Side-chain swaps in a minibinder against an NlpC/P60 protein

The target is an NlpC/P60 domain-containing protein from Alteribacter.

Target sequence: MIHSNIIVSGHRQLGKPYVFNARPFQSQNFDCSSFIQFIFHENGINLPRSSRSQYLACSEIGSYKPGDLLFFTTSRRNNNRGISKIGHVALYIGNGKILHTCRPGNEVTVSKLKGRWKKRFLAARRPPHL

Starting minibinder sequence: QPYLSIEEVMRRAAKKAGVPFDAAQIESYSAEDLAKLIAVAGSPRERDLLREFKHYLAGGDDDSQ

Here is the predicted structure of the unmutated complex.
Amino acid sequence: MIHSNIIVSGHRQLGKPYVFNARPFQSQNFDCSSFIQFIFHENGINLPRSSRSQYLACSEIGSYKPGDLLFFTTSRRNNNRGISKIGHVALYIGNGKILHTCRPGNEVTVSKLKGRWKKRFLAARRPPHL
Amino acid sequence: QPYLSIEEVMRRAAKKAGVPFDAAQIESYSAEDLAKLIAVAGSPRERDLLREFKHYLAGGDDDSQ
């Protein structure tokens, strides 16, 4: 299944460092959206560079499953409107867990969808070709 | 949207603002100097990236791209 291969690609990047505005299409380091772009690209799915553009490239869904993308606001963006609220993106890997990288922890990691992530959650979207 | 490099955005803005630029020291800019760069940003997209970087350097836990 293509979504299982994407999740495998994501797990391979565990521990890679967070770098603000990381260059796309390399696996030495990531920011939130370049990580997503990289693991989808490895599996033949081309997503755009930014989390906001990735949101626009995905389709609306009612409920999410492993392989879907979850989008979050951030402290700087929380009072923005519409798409401008989005500041973070993560891969849903099932069992209430997300695979992503962000400033806290400073590396690719698995987090539980609770606490601040639950508070910041905006939407789940289906990537193309899944 | 193609990749927009923070280094290149800062290089261009620093030239416009008359602020010294050093690629090895982009994280050492003061809040005042960053505000000068934001004021002369070449596009709304470049300005948003500079604002994200300013917030990031101030210790914010946002990581927007």

All structures and binding effects described here come from computation, and none has been measured.

Mutant 1. Phe53Ser is expected to reduce affinity sharply. In the starting design, this residue of the binder's third helix lies against target Phe20, and with serine the complex cannot be modelled reliably. A small polar side chain probably leaves the target's aromatic ring poorly covered. The starting sequence remains the working design.

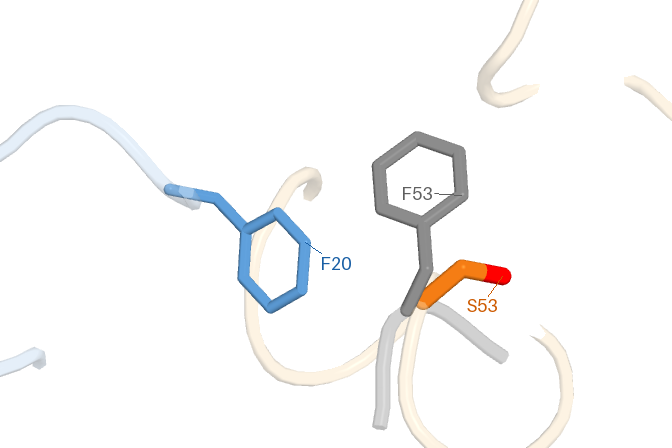
Phe53Ser beside target Phe20, overlaid on the earlier design's pose, with the old side chain in gray, the new one in orange and the target in blue. Throughout, dashed lines are the polar contacts of just the one model drawn; some don't hold up in repeat predictions, and the text doesn't count them.

Mutant 2. With Glu52Leu, predicted binding is much weaker. Binder Glu52, also in helix 3, rests on target Phe20 and forms salt bridges with target Arg76 and Arg77. The mutant has no dependable binding mode. Leucine could in principle cover the ring, but it cannot pair with arginine, so the missing charge is the likely cause. Glutamate stays.

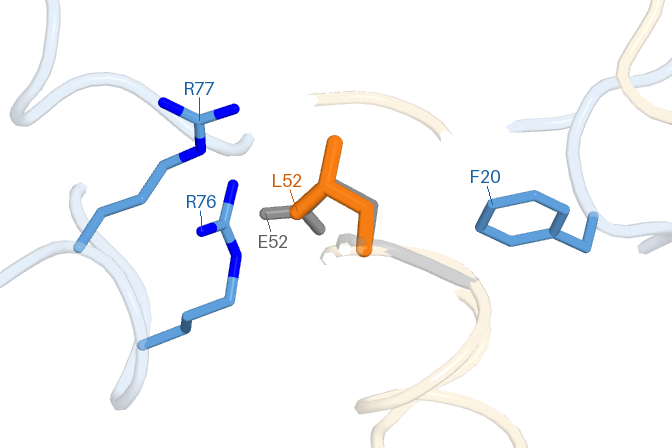
Glu52Leu overlaid on the earlier design's pose, with target Phe20, Arg76 and Arg77.

Mutant 3. Leu49Arg underperforms badly in silico and is discarded. Binder Leu49 sits one helical turn before Phe53 and likewise presses on target Phe20, whereas the arginine version finds no convincing fit. The swap puts a charge into a nonpolar contact on an already arginine-rich surface, which plausibly accounts for the result.

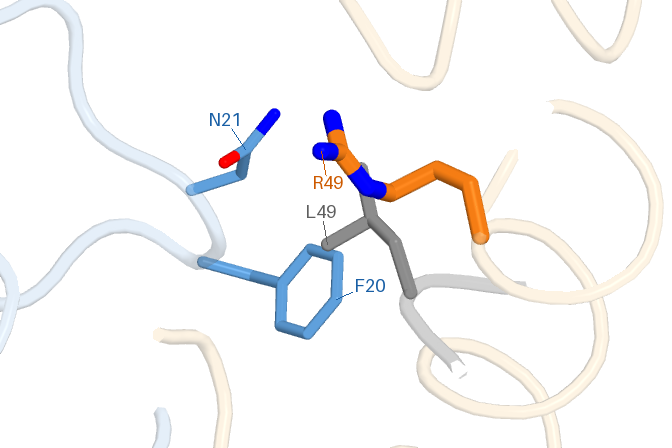
Leu49Arg near target Phe20 and Asn21.

Mutant 4. On introducing Tyr56Pro, the modelled interaction gets far weaker. Binder Tyr56, late in helix 3, leans on target Phe20 and Arg103 and hydrogen-bonds to that arginine through its backbone. The mutant's placement is uncertain. Proline removes the broad ring and tends to break helices, and either effect could be responsible. Tyrosine is retained.

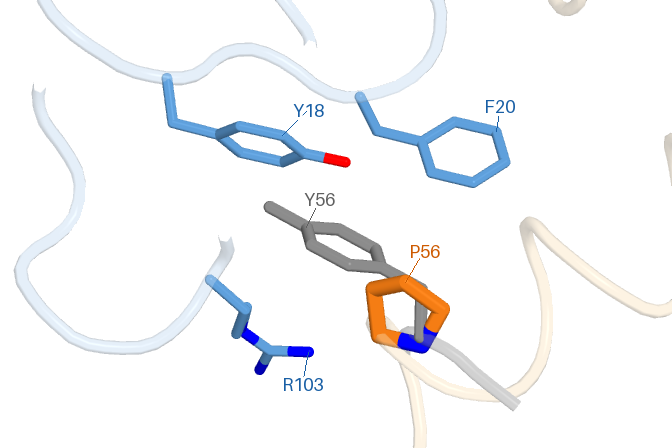
Tyr56Pro overlaid on the earlier design's pose, with target Tyr18, Phe20 and Arg103.

Mutant 5. For Asp61Gln, predicted binding is greatly reduced. In the binder's C-terminal tail, Asp61 forms salt bridges with target Arg116 and Arg120, while the neutral glutamine settles against target Arg103 and Pro104 instead. At the other end of the binder, Tyr3 and Ile6 each lose a hydrogen bond to target Asn21, and Tyr3 leaves target Arg49. The charge pairing may therefore help to position the whole binder. The swap is dropped.

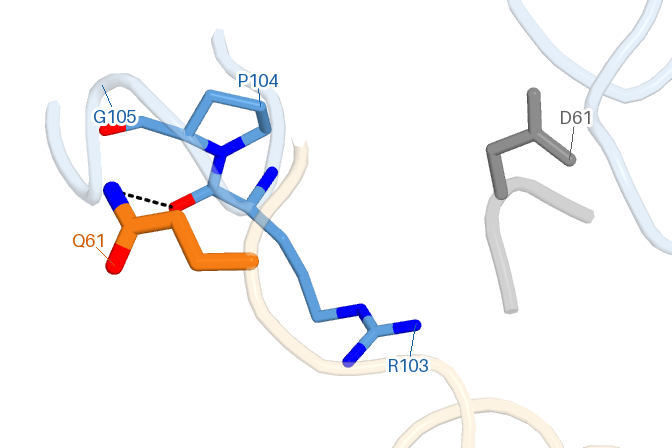
Asp61Gln with target Arg103, Pro104 and Gly105, the old binder being superimposed on the new pose.

Mutant 6. Ser5Asn/Asp62Leu leaves predicted binding essentially unchanged. In the binder's N-terminal loop, Ser5 only grazes target Asn21, and asparagine is similarly peripheral to Asn21 and Arg23. In the tail, Asp62 hydrogen-bonds to target Thr74, Ser75 and the Arg76 backbone, while leucine lies against target Arg103. The aspartate's bonds seem dispensable, although compensation by the new contacts cannot be excluded. Neither swap is adopted.

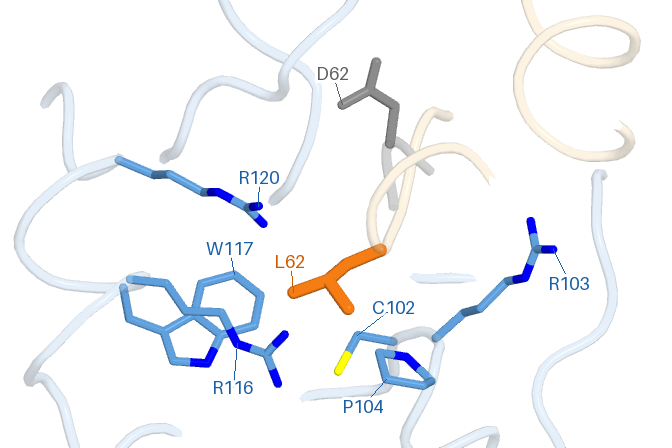
Asp62Leu near target Arg103, Pro104, Arg116 and Trp117, with the old binder superimposed on the new pose.

Mutant 7. Predicted binding is weaker for Gln1Pro/Phe53Tyr. The binder's first residue gives up faint contacts with target Arg49 and Ser53, and Tyr53 meets target Phe20 as phenylalanine does. In the tail, Asp62 gains a salt bridge to target Arg76, and Asp63 hydrogen-bonds to target Tyr18 but comes close to the like charge of target Asp31. That repulsion or the added hydroxyl might be costly, but the contacts single out neither swap. Both are set aside.

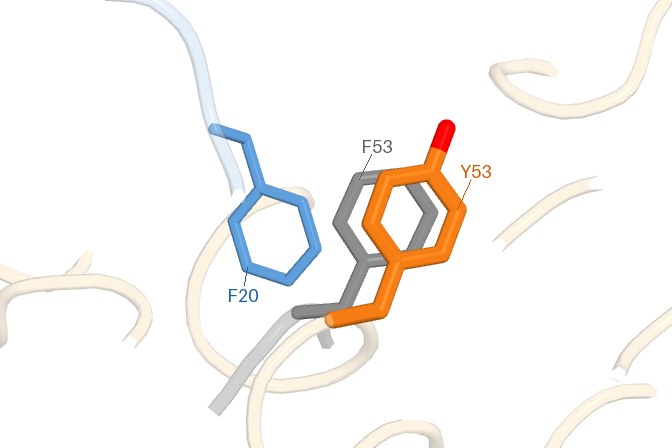
Phe53Tyr beside target Phe20.

Mutant 8. Phe53Leu/Asp61Ile underperforms the working design in silico. Leucine preserves the helix 3 contact with target Phe20, but isoleucine in the tail only brushes target Arg116 and Arg120, where aspartate forms salt bridges. The lost charge offers an explanation consistent with mutant 5, though the smaller side chain at binder position 53 may also contribute. The starting sequence still stands.

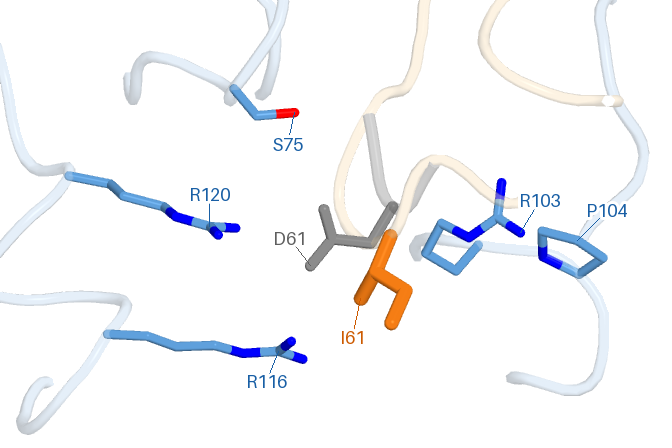
Asp61Ile among target Ser75, Arg103, Pro104, Arg116 and Arg120.

Mutant 9. Glu52Asp is expected to enhance affinity. Although shorter by a methylene group, aspartate in helix 3 keeps both the contact with target Phe20 and the salt bridges to target Arg76 and Arg77. Binder Gln65, at the tip of the tail, gains backbone hydrogen bonding to target Ser51. The less flexible acid may hold the same partners at a lower entropic cost, or seat the binder a little differently. This mutant becomes the working design.

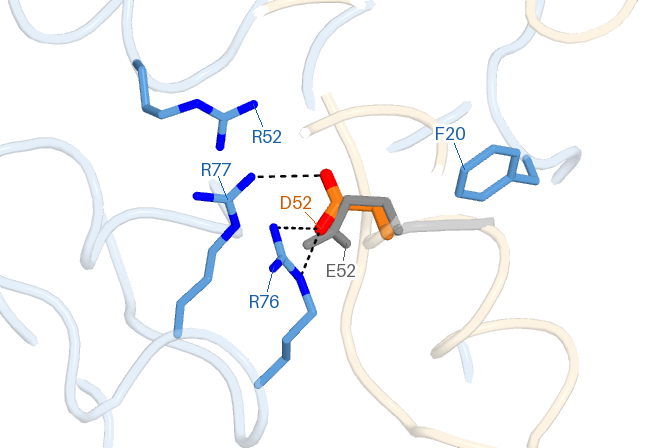
Glu52Asp with target Phe20, Arg52, Arg76 and Arg77.

Mutant 10. With Ile6Arg/Asp48His, predicted binding falls steeply. Ile6, in the binder's first helix, nestles against target Phe20 and Asn21 and makes a backbone hydrogen bond to the latter. Asp48, in helix 3, pairs with target Arg76 and Arg77. No trustworthy complex emerges for the mutant. One swap places a charge at a nonpolar contact and the other removes a complementary charge, so either could be at fault. Neither is kept.

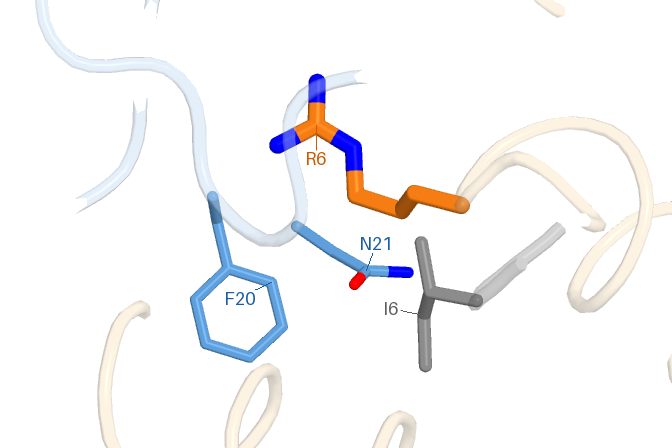
Ile6Arg near target Phe20 and Asn21.

Mutant 11. The modelled interaction gets much weaker with Tyr56Arg/Asp61Glu. In the working design, binder Tyr56 lies against target Tyr18, Phe20 and Arg103, and binder Asp61 pairs with target Arg116 and Arg120. The mutant's position on the target is unresolved. Trading the ring for a positive charge next to Arg103 looks the more disruptive change, but the longer acid is not tested alone and cannot be cleared. Both original residues stay.

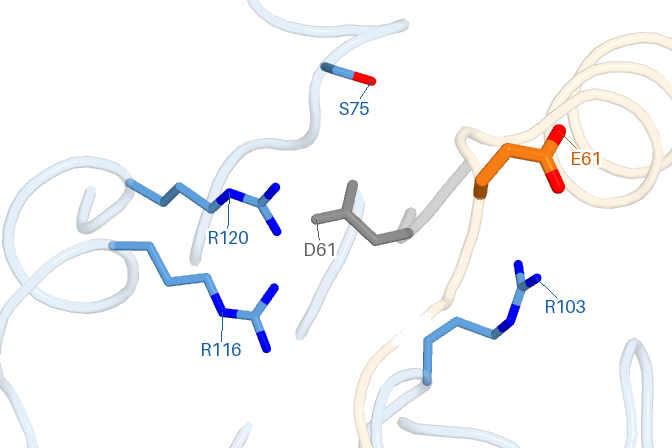
Asp61Glu overlaid on the earlier design's pose, with target Ser75, Arg103, Arg116 and Arg120.

Mutant 12. Ile6Leu lowers predicted affinity substantially and is not carried forward. Isoleucine in helix 1 fits against target Phe20 and Asn21, yet its isomer yields no reliable complex. As both are hydrophobic and equal in size, the difference may lie in the beta-branched shape of isoleucine. The contacts alone do not explain so large an effect.

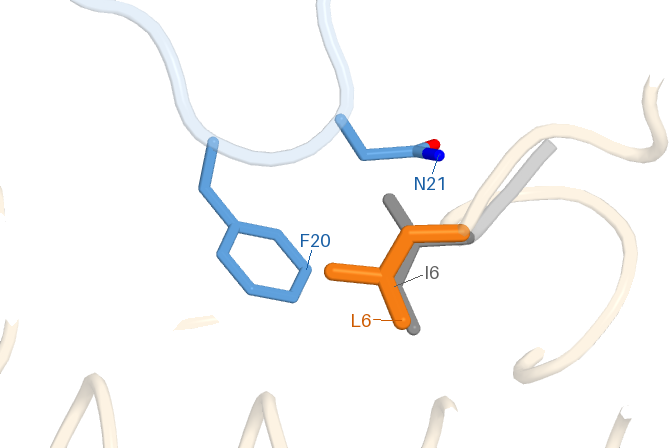
Ile6Leu overlaid on the earlier design's pose, beside target Phe20 and Asn21.

Mutant 13. For Asp52Phe/Gly60Tyr, predicted binding is far weaker. Binder Asp52 touches target Phe20 and pairs with target Arg76 and Arg77, while Gly60 in the tail merely skims target Arg103. No credible arrangement is found with the aromatic replacements. Loss of the acid would agree with mutant 2, although a bulky residue in place of glycine could also restrict the tail. The working design is unchanged.

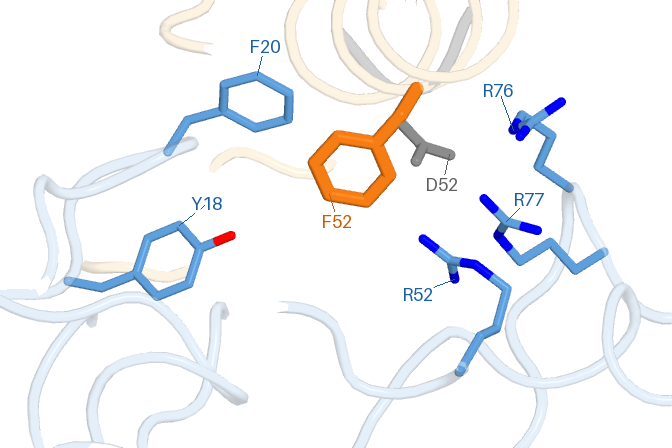
Asp52Phe overlaid on the earlier design's pose, with target Tyr18, Phe20, Arg76 and Arg77.

Mutant 14. Asp61Gln, now in the Glu52Asp background, underperforms by a wide margin in silico. The swap removes the tail charge that pairs with target Arg116 and Arg120, and this time the binder cannot be placed with any certainty. Agreement between the two backgrounds supports a role for this aspartate as an anchor, and it is retained.

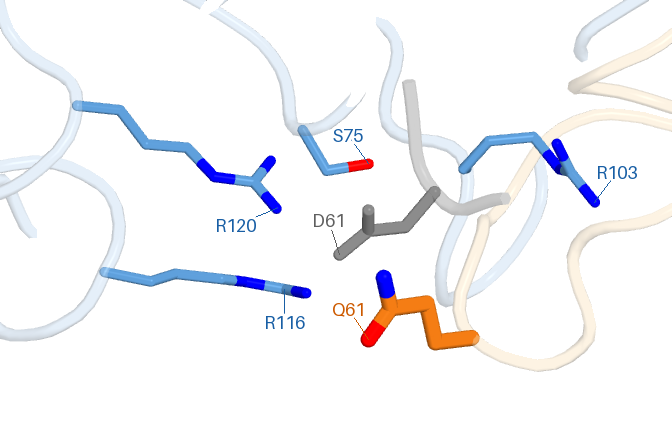
Asp61Gln overlaid on the earlier design's pose, with target Ser75, Arg103, Arg116 and Arg120.

Mutant 15. Ser5Thr/Gln65Leu is expected to reduce affinity markedly. Binder Ser5 has only a glancing contact with target Asn21. Gln65, the binder's last residue, lies along target Arg49 and Ser50 and hydrogen-bonds through its backbone to target Ser33 and Ser51. The mutant gives no well-defined complex. Leucine may suit this polar site poorly, but it could still make backbone bonds, and threonine's part is unknown. The pair is discarded.

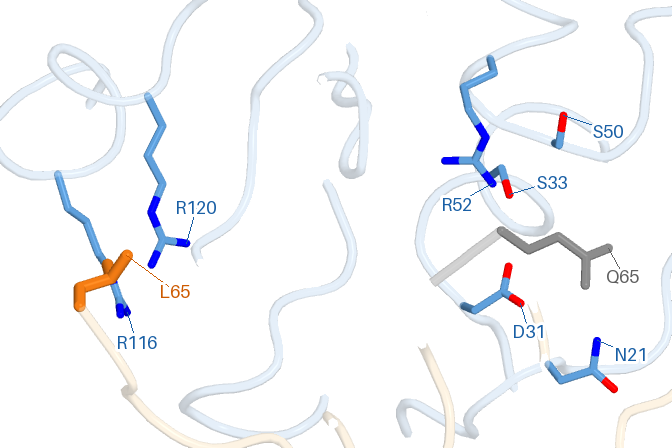
Gln65Leu overlaid on the earlier design's pose, near target Asn21, Asp31, Ser33, Ser50 and Arg52.

Mutant 16. Predicted binding is heavily reduced by Leu49Ala. Leucine in helix 3 covers part of target Phe20, and with alanine the binding mode becomes uncertain. Alanine is uncharged and favors helices, so the likely problem is lost nonpolar bulk. Together with mutant 3, this suggests that the position needs both size and hydrophobicity. Leucine stays.

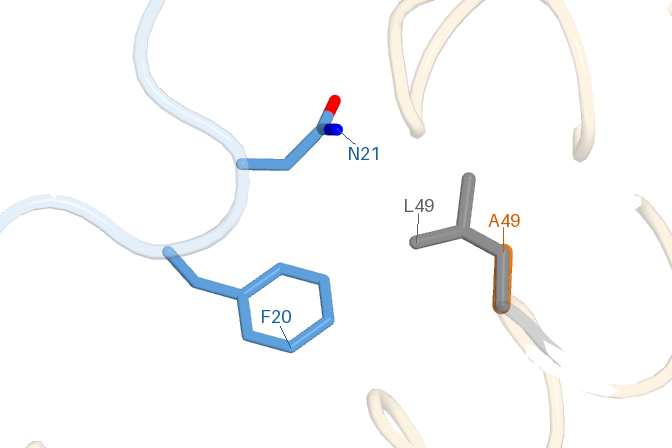
Leu49Ala overlaid on the earlier design's pose, beside target Phe20 and Asn21.

Mutant 17. With Ile26Arg/Asp63Ser, predicted binding is improved. Ile26, in a binder loop, has no lasting contact with the target, whereas arginine reaches the backbone of target Phe20 and hydrogen-bonds to it. In the tail, Asp63 lies against target Tyr18 and Cys32 and hydrogen-bonds to target His88, while serine only lightly touches target Phe20 and Gly87. Binder Asp62 also loses its bond to the backbone of target Arg76. The gain could come from the new arginine bond, from removing an acid that can approach target Asp31, or from both. The two swaps are adopted together.

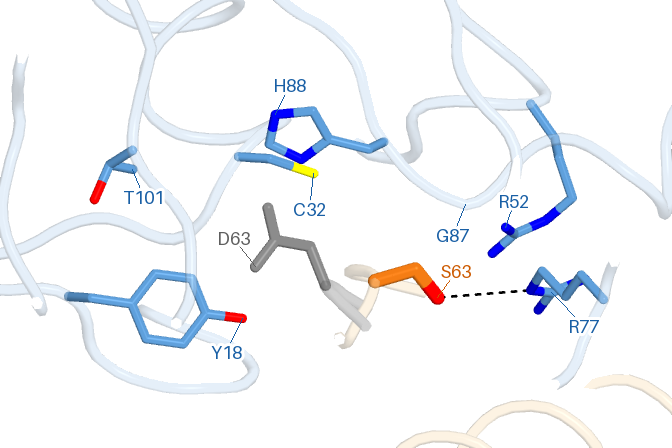
Asp63Ser among target Tyr18, Cys32, Arg52, Gly87 and His88.

The best design overall is mutant 17, which carries Ile26Arg/Glu52Asp/Asp63Ser. It far outperforms the starting design in silico, and its interface is modelled with confidence.

Final sequence: QPYLSIEEVMRRAAKKAGVPFDAAQRESYSAEDLAKLIAVAGSPRERDLLRDFKHYLAGGDDSSQ

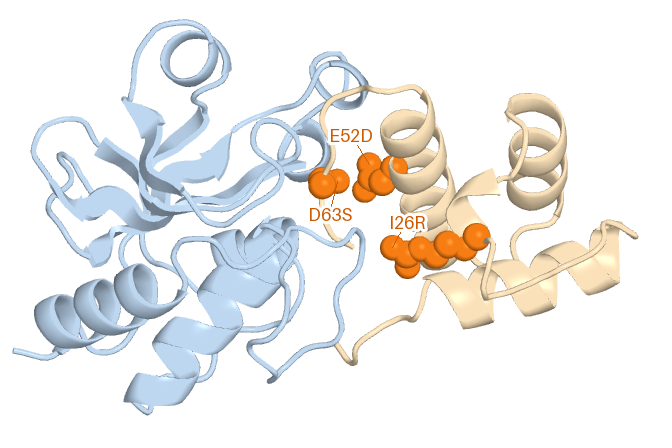
The whole final complex, with the target in pale blue, the binder in pale orange and the side chains changed by Ile26Arg/Glu52Asp/Asp63Ser as orange spheres.

The predictions favor a binder that encloses target Phe20 in well-fitted nonpolar and aromatic side chains: Ile6 from helix 1, and Leu49, Phe53 and Tyr56 from helix 3. Every mutant altering one of these underperforms, even the conservative Ile6Leu. Next to this cluster, binder Tyr3, Leu4 and Ile6 hydrogen-bond to target Asn21, an arrangement probably worth preserving, though Tyr3 and Leu4 are never varied.

Around that core, the predictions favor acids facing the target's arginines. Binder Asp48 and Asp52 pair with target Arg76 and Arg77, and aspartate is preferred to glutamate at position 52. Binder Asp61 pairs with target Arg120, and in earlier designs with Arg116 too. Not every tail acid appears necessary, since Asp62 and Asp63 can each be replaced, alongside a second swap, without a predicted penalty. Binder Arg26 and Ser63 are favored as a pair, and glutamine is the safer choice at position 65, where it finally contacts target Asn21 and Arg49.

The changes to avoid, on these predictions, are small or charged residues in place of the nonpolar groups around target Phe20, proline at binder position 56, and loss of the negative charge at binder positions 52 and 61.